Mutational analysis of an antibody Fv against a Streptomyces acyl carrier protein

The target was an acyl carrier protein from Streptomyces, possibly a single domain of the full protein. The site examined comprised a largely acidic helical surface, its adjoining loops and the C-terminal tail.

Target sequence: MTQSLFDQVADELVKAFQVDREDITPDSTLEELGLDSLALMELTVRFEDQTGLELPDTEDARLGTRSTLADITAVLGTVLPSGASGSPIFPHQTQPEGTS

Starting Fv: VH: EVQLQQSGPELVKPGASVKMSCKASGYTFTHHLMHWNKQSHGKSLEWIGYIVPRNGNAGYNHKFKGKATLTVDKSSSTAYMDVRTLTSEDSAVYYCGREQASILAYWGQGTTLTVSS VL: DVLMTQTPLSLPVSLGDQASISCRSSQTLLYFFGQSLLEWYLQKPGQSPKLLIYKASNRASGVPDRFSGSGSGTDFTLKISRVEAEDLGVYYCFQGLDYPFTFGGGTKLEIK

All structures and binding outcomes described here came from computational prediction, and none was measured. Numbering is sequential along each chain. Antibody residues are labelled VH or VL, and unlabelled residues belong to the target. Each candidate was built on, and compared with, the best design so far, called the baseline. The first baseline, the starting Fv, had no reliably modelled binding position.

1. VL L30R + F101Y altered a leucine in CDR-L1 and a phenylalanine in CDR-L3, neither of which had assignable contacts. The result was a predicted loss. The candidate could not be placed reliably either, so the two mutations were dropped without a structural explanation.

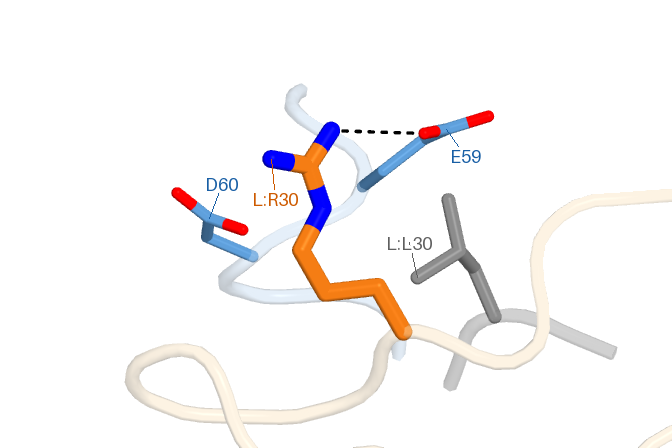
VL L30R near E59 and D60, with the old side chain in gray, the new one in orange and target residues in blue. In every panel, a dashed line is a polar contact in that particular model; the text follows the consensus of the predictions, so the two can differ.

2. VL F32K replaced an aromatic CDR-L1 residue, whose partners were still unknown, with a positively charged one. A predicted loss followed. The binding position remained uncertain, but adding positive charge here had evidently not been enough to engage this acidic target.

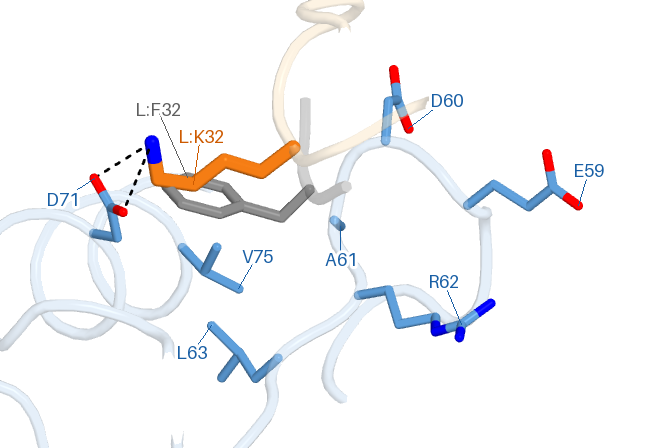
VL F32K with the target stretch from E59 to L63, along with D71 and V75.

3. VL G96E put a long acidic side chain in place of a CDR-L3 glycine with no defined contacts. This too gave a predicted loss. No dependable complex emerged to suggest why, and the starting Fv remained the baseline.

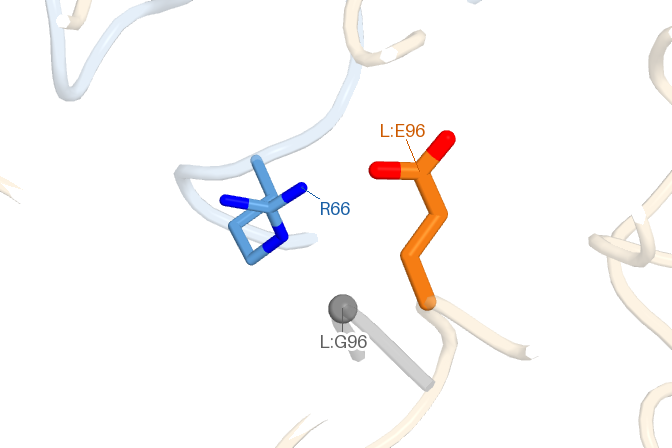
VL G96E beside R66.

4. VH Q100H + S102R changed two polar CDR-H3 residues whose contacts could not be assigned. The pair produced a predicted gain and became the baseline. The Fv now had a well-defined position, in which VH H100 hydrogen-bonded to the backbone and side chain of T94 and rested against T94 and P96. VH R102 lay against R66 despite their like charges. A ring able to both pack and hydrogen-bond plausibly suited the tail, although neither mutation was tested alone.

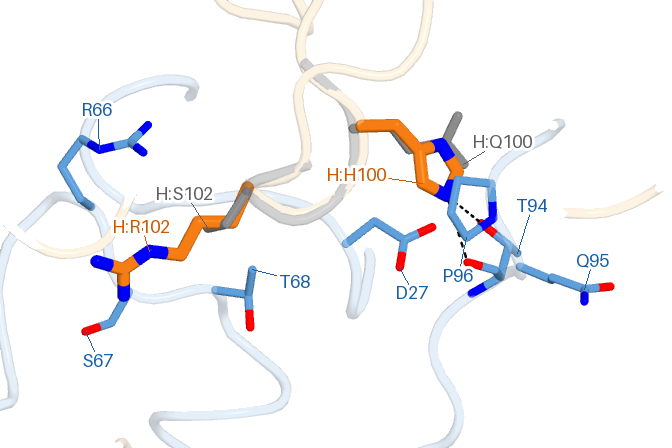
VH Q100H + S102R near R66, T68, T94 and P96, with the old binder laid onto the new pose.

5. VL Y31Q removed a CDR-L1 tyrosine that hydrogen-bonded to D71 and packed against it. The predicted loss was large, and the Fv could no longer be placed with confidence. Glutamine can also hydrogen-bond, so the reach and rigid surface of the tyrosine ring probably mattered.

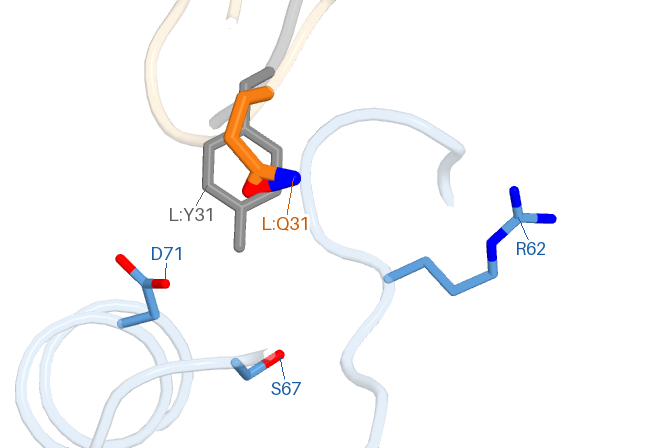
VL Y31Q with R62, S67 and D71.

6. VL Q35M substituted a nonpolar side chain for a CDR-L1 glutamine that only grazed F90. It brought a large predicted loss, and the binding position became uncertain. So faint an original contact did not explain an effect of this size.

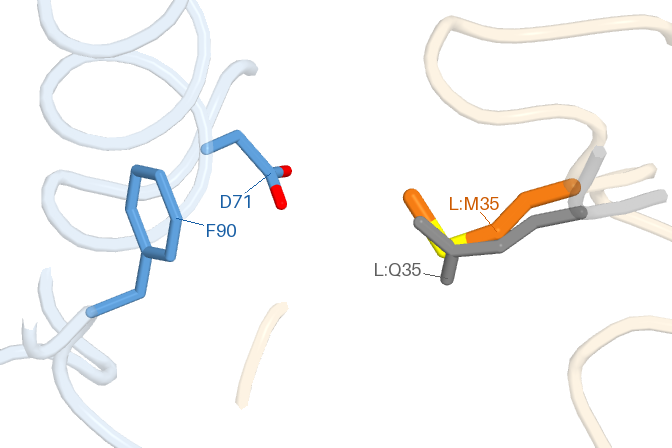
VL Q35M near D71 and F90.

7. VH V52H replaced a small CDR-H2 residue that packed against E31. The candidate suffered a large predicted loss and yielded no reliable complex. The imidazole ring may have been too bulky for the space beside E31.

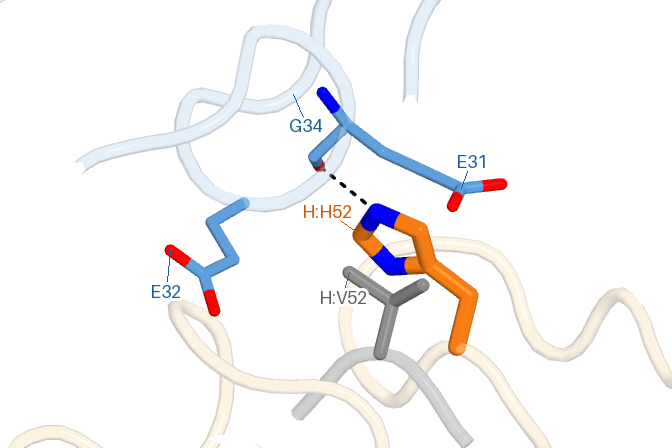
VH V52H with E31, E32 and G34.

8. VL G96D returned to the CDR-L3 glycine, which in this baseline brushed R66. A large predicted gain made this candidate the new baseline. The aspartate had no persistent target contact, but VH R102 now packed against T68 and VH Y106 against E97. The benefit was therefore probably indirect, perhaps through loop shape. Glutamate had been tried on a different baseline, so its earlier loss could not be attributed simply to its greater length.

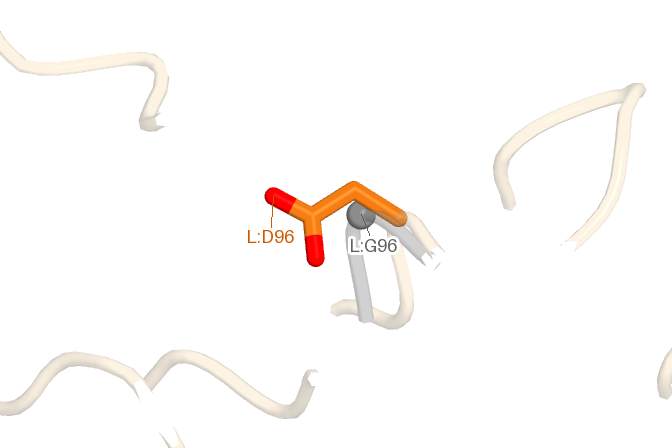
VL G96D, with no target residue close enough to be drawn.

9. VL F33L shrank a CDR-L1 phenylalanine that lay across A74, V75, T78 and F90. The outcome was a predicted loss. Leucine made only glancing contact with A74 and T78, while VL L30 lost a backbone hydrogen bond to R62 and VL F32 lost its packing against R62 and L63. The broad ring apparently covered this largely nonpolar patch and helped seat the rest of the loop.

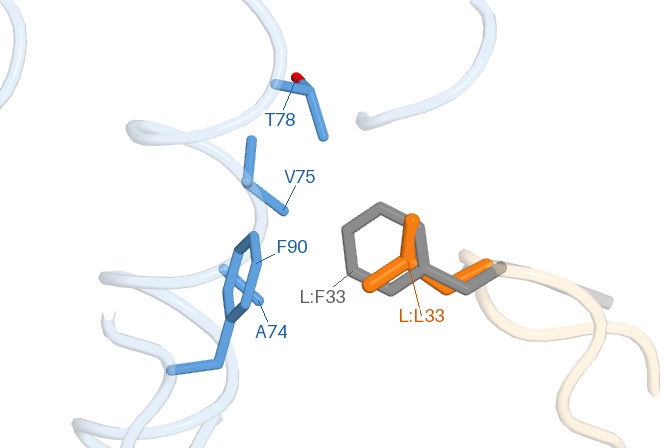
VL F33L with A74, V75, T78 and F90.

10. VH L33Y + A101Y introduced tyrosines in CDR-H1 and CDR-H3. The leucine had packed against E32 and hydrogen-bonded to it through its backbone, and the alanine had rested on D27. A large predicted loss resulted, leaving no trustworthy binding position. Crowding was a likely cause, although either ring, or both, could have been responsible.

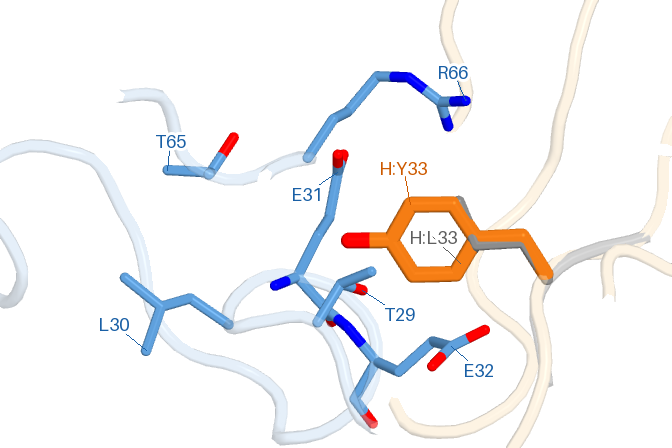
VH L33Y near E31, E32 and R66, with the variant laid onto the earlier design's pose.

11. VL F32L exchanged the CDR-L1 ring that packed against R62, L63, D71 and V75 for a branched aliphatic side chain. This gave a predicted gain and was carried forward. Leucine kept those partners and added E59, while VL Y31 gained a backbone hydrogen bond to R62 and VH L33 came to rest against E31. Unlike the lysine tried earlier, leucine preserved the hydrophobic character, and its smaller size may have let the loop settle closer.

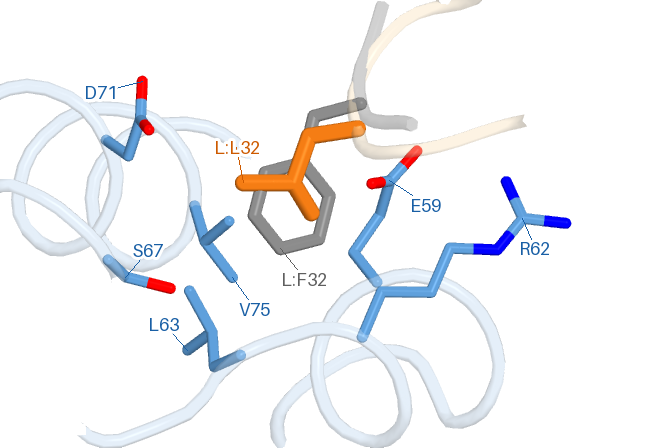
VL F32L among E59, R62, L63, D71 and V75.

12. VH V52N + VL Q35K changed the valine packed against E31 and a glutamine that by now had no lasting target contact. Predicted binding was essentially unchanged, and the baseline was kept. The asparagine hydrogen-bonded to the backbone of E31, the lysine found no stable partner, and VH R102 lost its packing against T68. In this combination a compact polar residue seemed to fit where histidine had not, perhaps trading packing for a hydrogen bond.

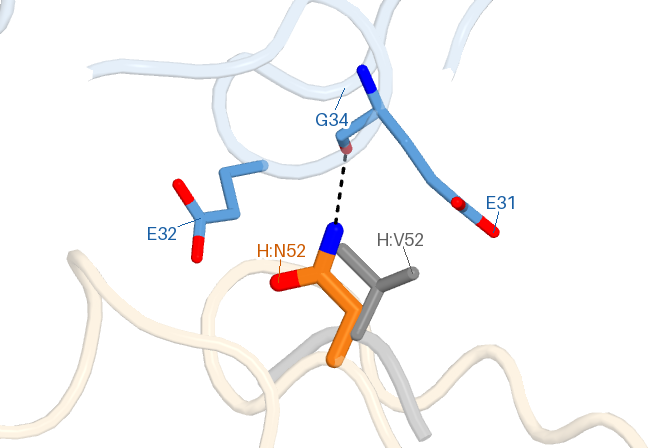
VH V52N with E31, E32 and G34.

13. VL L30T placed a smaller, polar residue at a CDR-L1 position that only skimmed R62. The prediction showed neither gain nor loss, so the leucine stayed. Threonine touched R62 just as lightly, although VL Y31 lost its backbone hydrogen bond to that residue. The side chain at VL 30 appeared to contribute little.

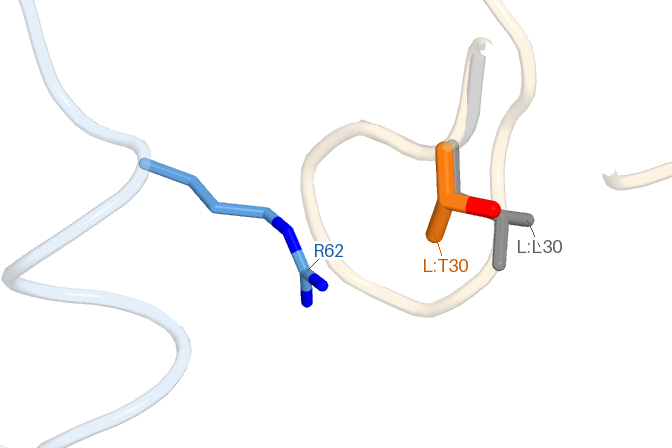
VL L30T beside R62.

14. VH H100Y + VL L32K altered the histidine bonded to T94 and packed against P96, together with the leucine nestled among E59, R62, L63, D71 and V75. There was a large predicted loss, and no dependable complex remained. A charge against L63 and V75 was probably unfavorable, consistent with candidate 2, but the larger ring at VH 100 may also have disrupted the bonds to T94.

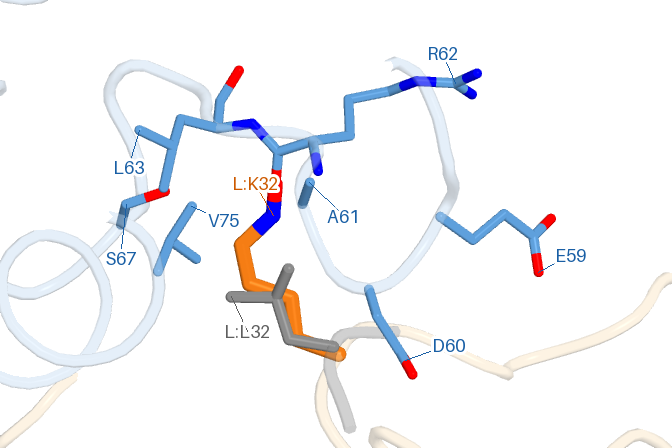
VL L32K with E59, R62, L63 and V75.

15. VH I103V shortened a CDR-H3 residue that had no consistent contact with the target. The candidate was predicted to be level with the baseline and was not adopted. Valine likewise made no steady contact, which probably explained the tolerance, although VH R102 lost its packing against T68 and VL Y31 its backbone bond to R62.

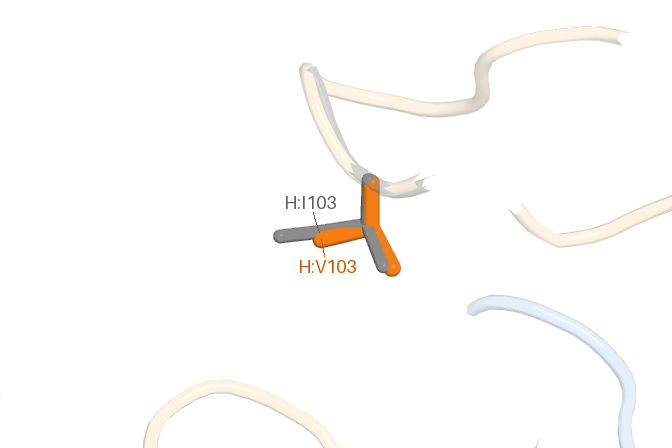
VH I103V, with no target residue near enough to be shown.

16. VH R102Y + VL A60T replaced the arginine that packed against R66 and T68 and bonded to R66 through its backbone, along with a CDR-L2 alanine that lightly touched Q95 to G98. The pair caused a large predicted loss. Tyrosine kept the backbone bond and the T68 contact but no longer packed against R66, and threonine had no steady partner. The Fv shifted, bringing VL L32 against A61 but breaking the hydrogen bonds from VH H100 to T94 and from VH L33 to E32. Those losses apparently outweighed any relief of repulsion from R66, although either mutation could have caused the shift.

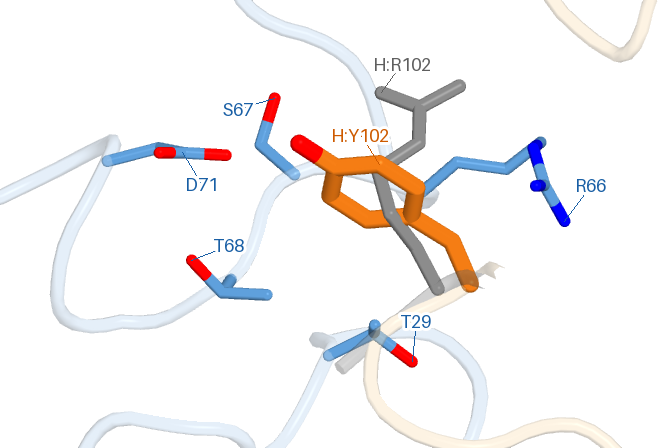
VH R102Y with R66, S67, T68 and D71.

17. VH E99Q + VL Y31N neutralized a CDR-H3 glutamate that formed a salt bridge with R66 while lying near the like-charged E32. It also removed the tyrosine that hydrogen-bonded to S67, D71 and, through its backbone, R62. The predicted loss was large, with no reliable binding position. Given candidate 5, losing the tyrosine may have been sufficient, so the value of the salt bridge remained unresolved.

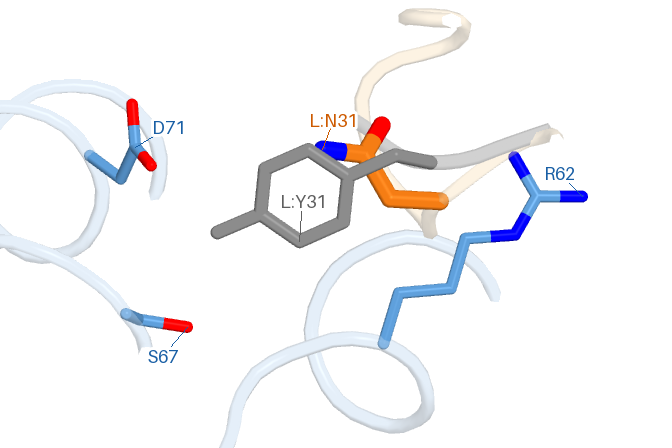
VL Y31N near R62, S67 and D71, with the variant laid onto the earlier design's pose.

18. VL D98E lengthened an acidic CDR-L3 residue that had no stable target partner. Predicted binding stayed about the same, and the baseline stood. Glutamate also made no lasting contact, as might be expected of a conservative change away from the interface, although the framework residue VL K50 lost its packing against T99.

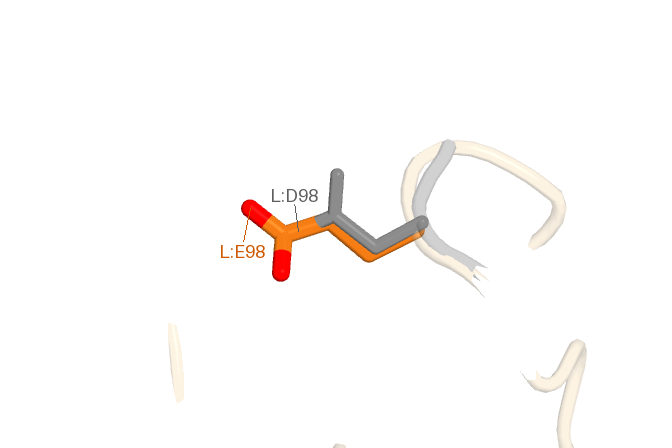
VL D98E, with no target residue within drawing range.

The best design overall was candidate 11, carrying VH Q100H + S102R and VL F32L + G96D. It represented a large predicted gain over the starting Fv and had a confidently modelled interface.

Final Fv: VH: EVQLQQSGPELVKPGASVKMSCKASGYTFTHHLMHWNKQSHGKSLEWIGYIVPRNGNAGYNHKFKGKATLTVDKSSSTAYMDVRTLTSEDSAVYYCGREHARILAYWGQGTTLTVSS VL: DVLMTQTPLSLPVSLGDQASISCRSSQTLLYLFGQSLLEWYLQKPGQSPKLLIYKASNRASGVPDRFSGSGSGTDFTLKISRVEAEDLGVYYCFQDLDYPFTFGGGTKLEIK

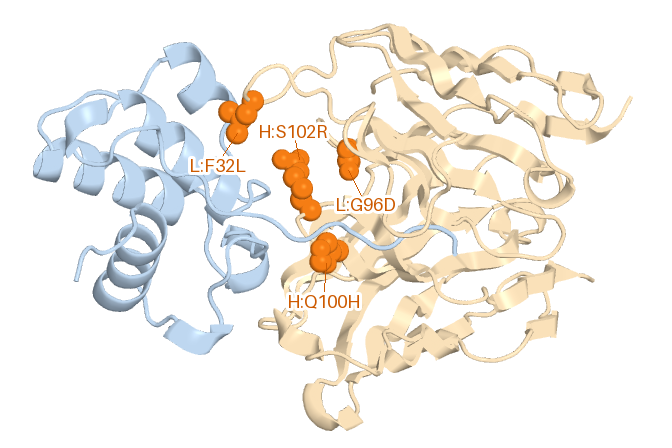
The whole final complex, with the target in pale blue, the binder in pale orange and side chains differing from the start as orange spheres.

The predictions favored a closely fitted CDR-L1 on the helical surface. This meant tyrosine at VL 31 to hydrogen-bond with S67 and D71, leucine at VL 32 against L63 and V75, and phenylalanine at VL 33 across A74, V75 and T78. In CDR-H3 they favored histidine at VH 100, against T94 and P96, together with arginine at VH 102. R66 was a hub, salt-bridged to VH E99 and packed against VH R102, VL Y99 and VL F101. Aspartate was preferred to glycine at VL 96, although its only contact in the final model was a backbone hydrogen bond to R66.

Near D27, E31 and E32, the predictions favored nonaromatic side chains of modest size at VH 33, 52 and 101. Contacts untested by mutation completed the modelled interface: VH H31 and VH R54 engaged D23, VH Y50 hydrogen-bonded to E31, and CDR-L2 and its flanking framework held the tail from Q95 to T99. The changes they disfavored were amides at VL 31, lysine at VL 32, leucine at VL 33, methionine at VL 35 and added rings beside the acidic E31 and E32 region. Conservative or size-reducing changes at the peripheral positions VL 30, VL 98 and VH 103 were tolerated but offered no predicted gain.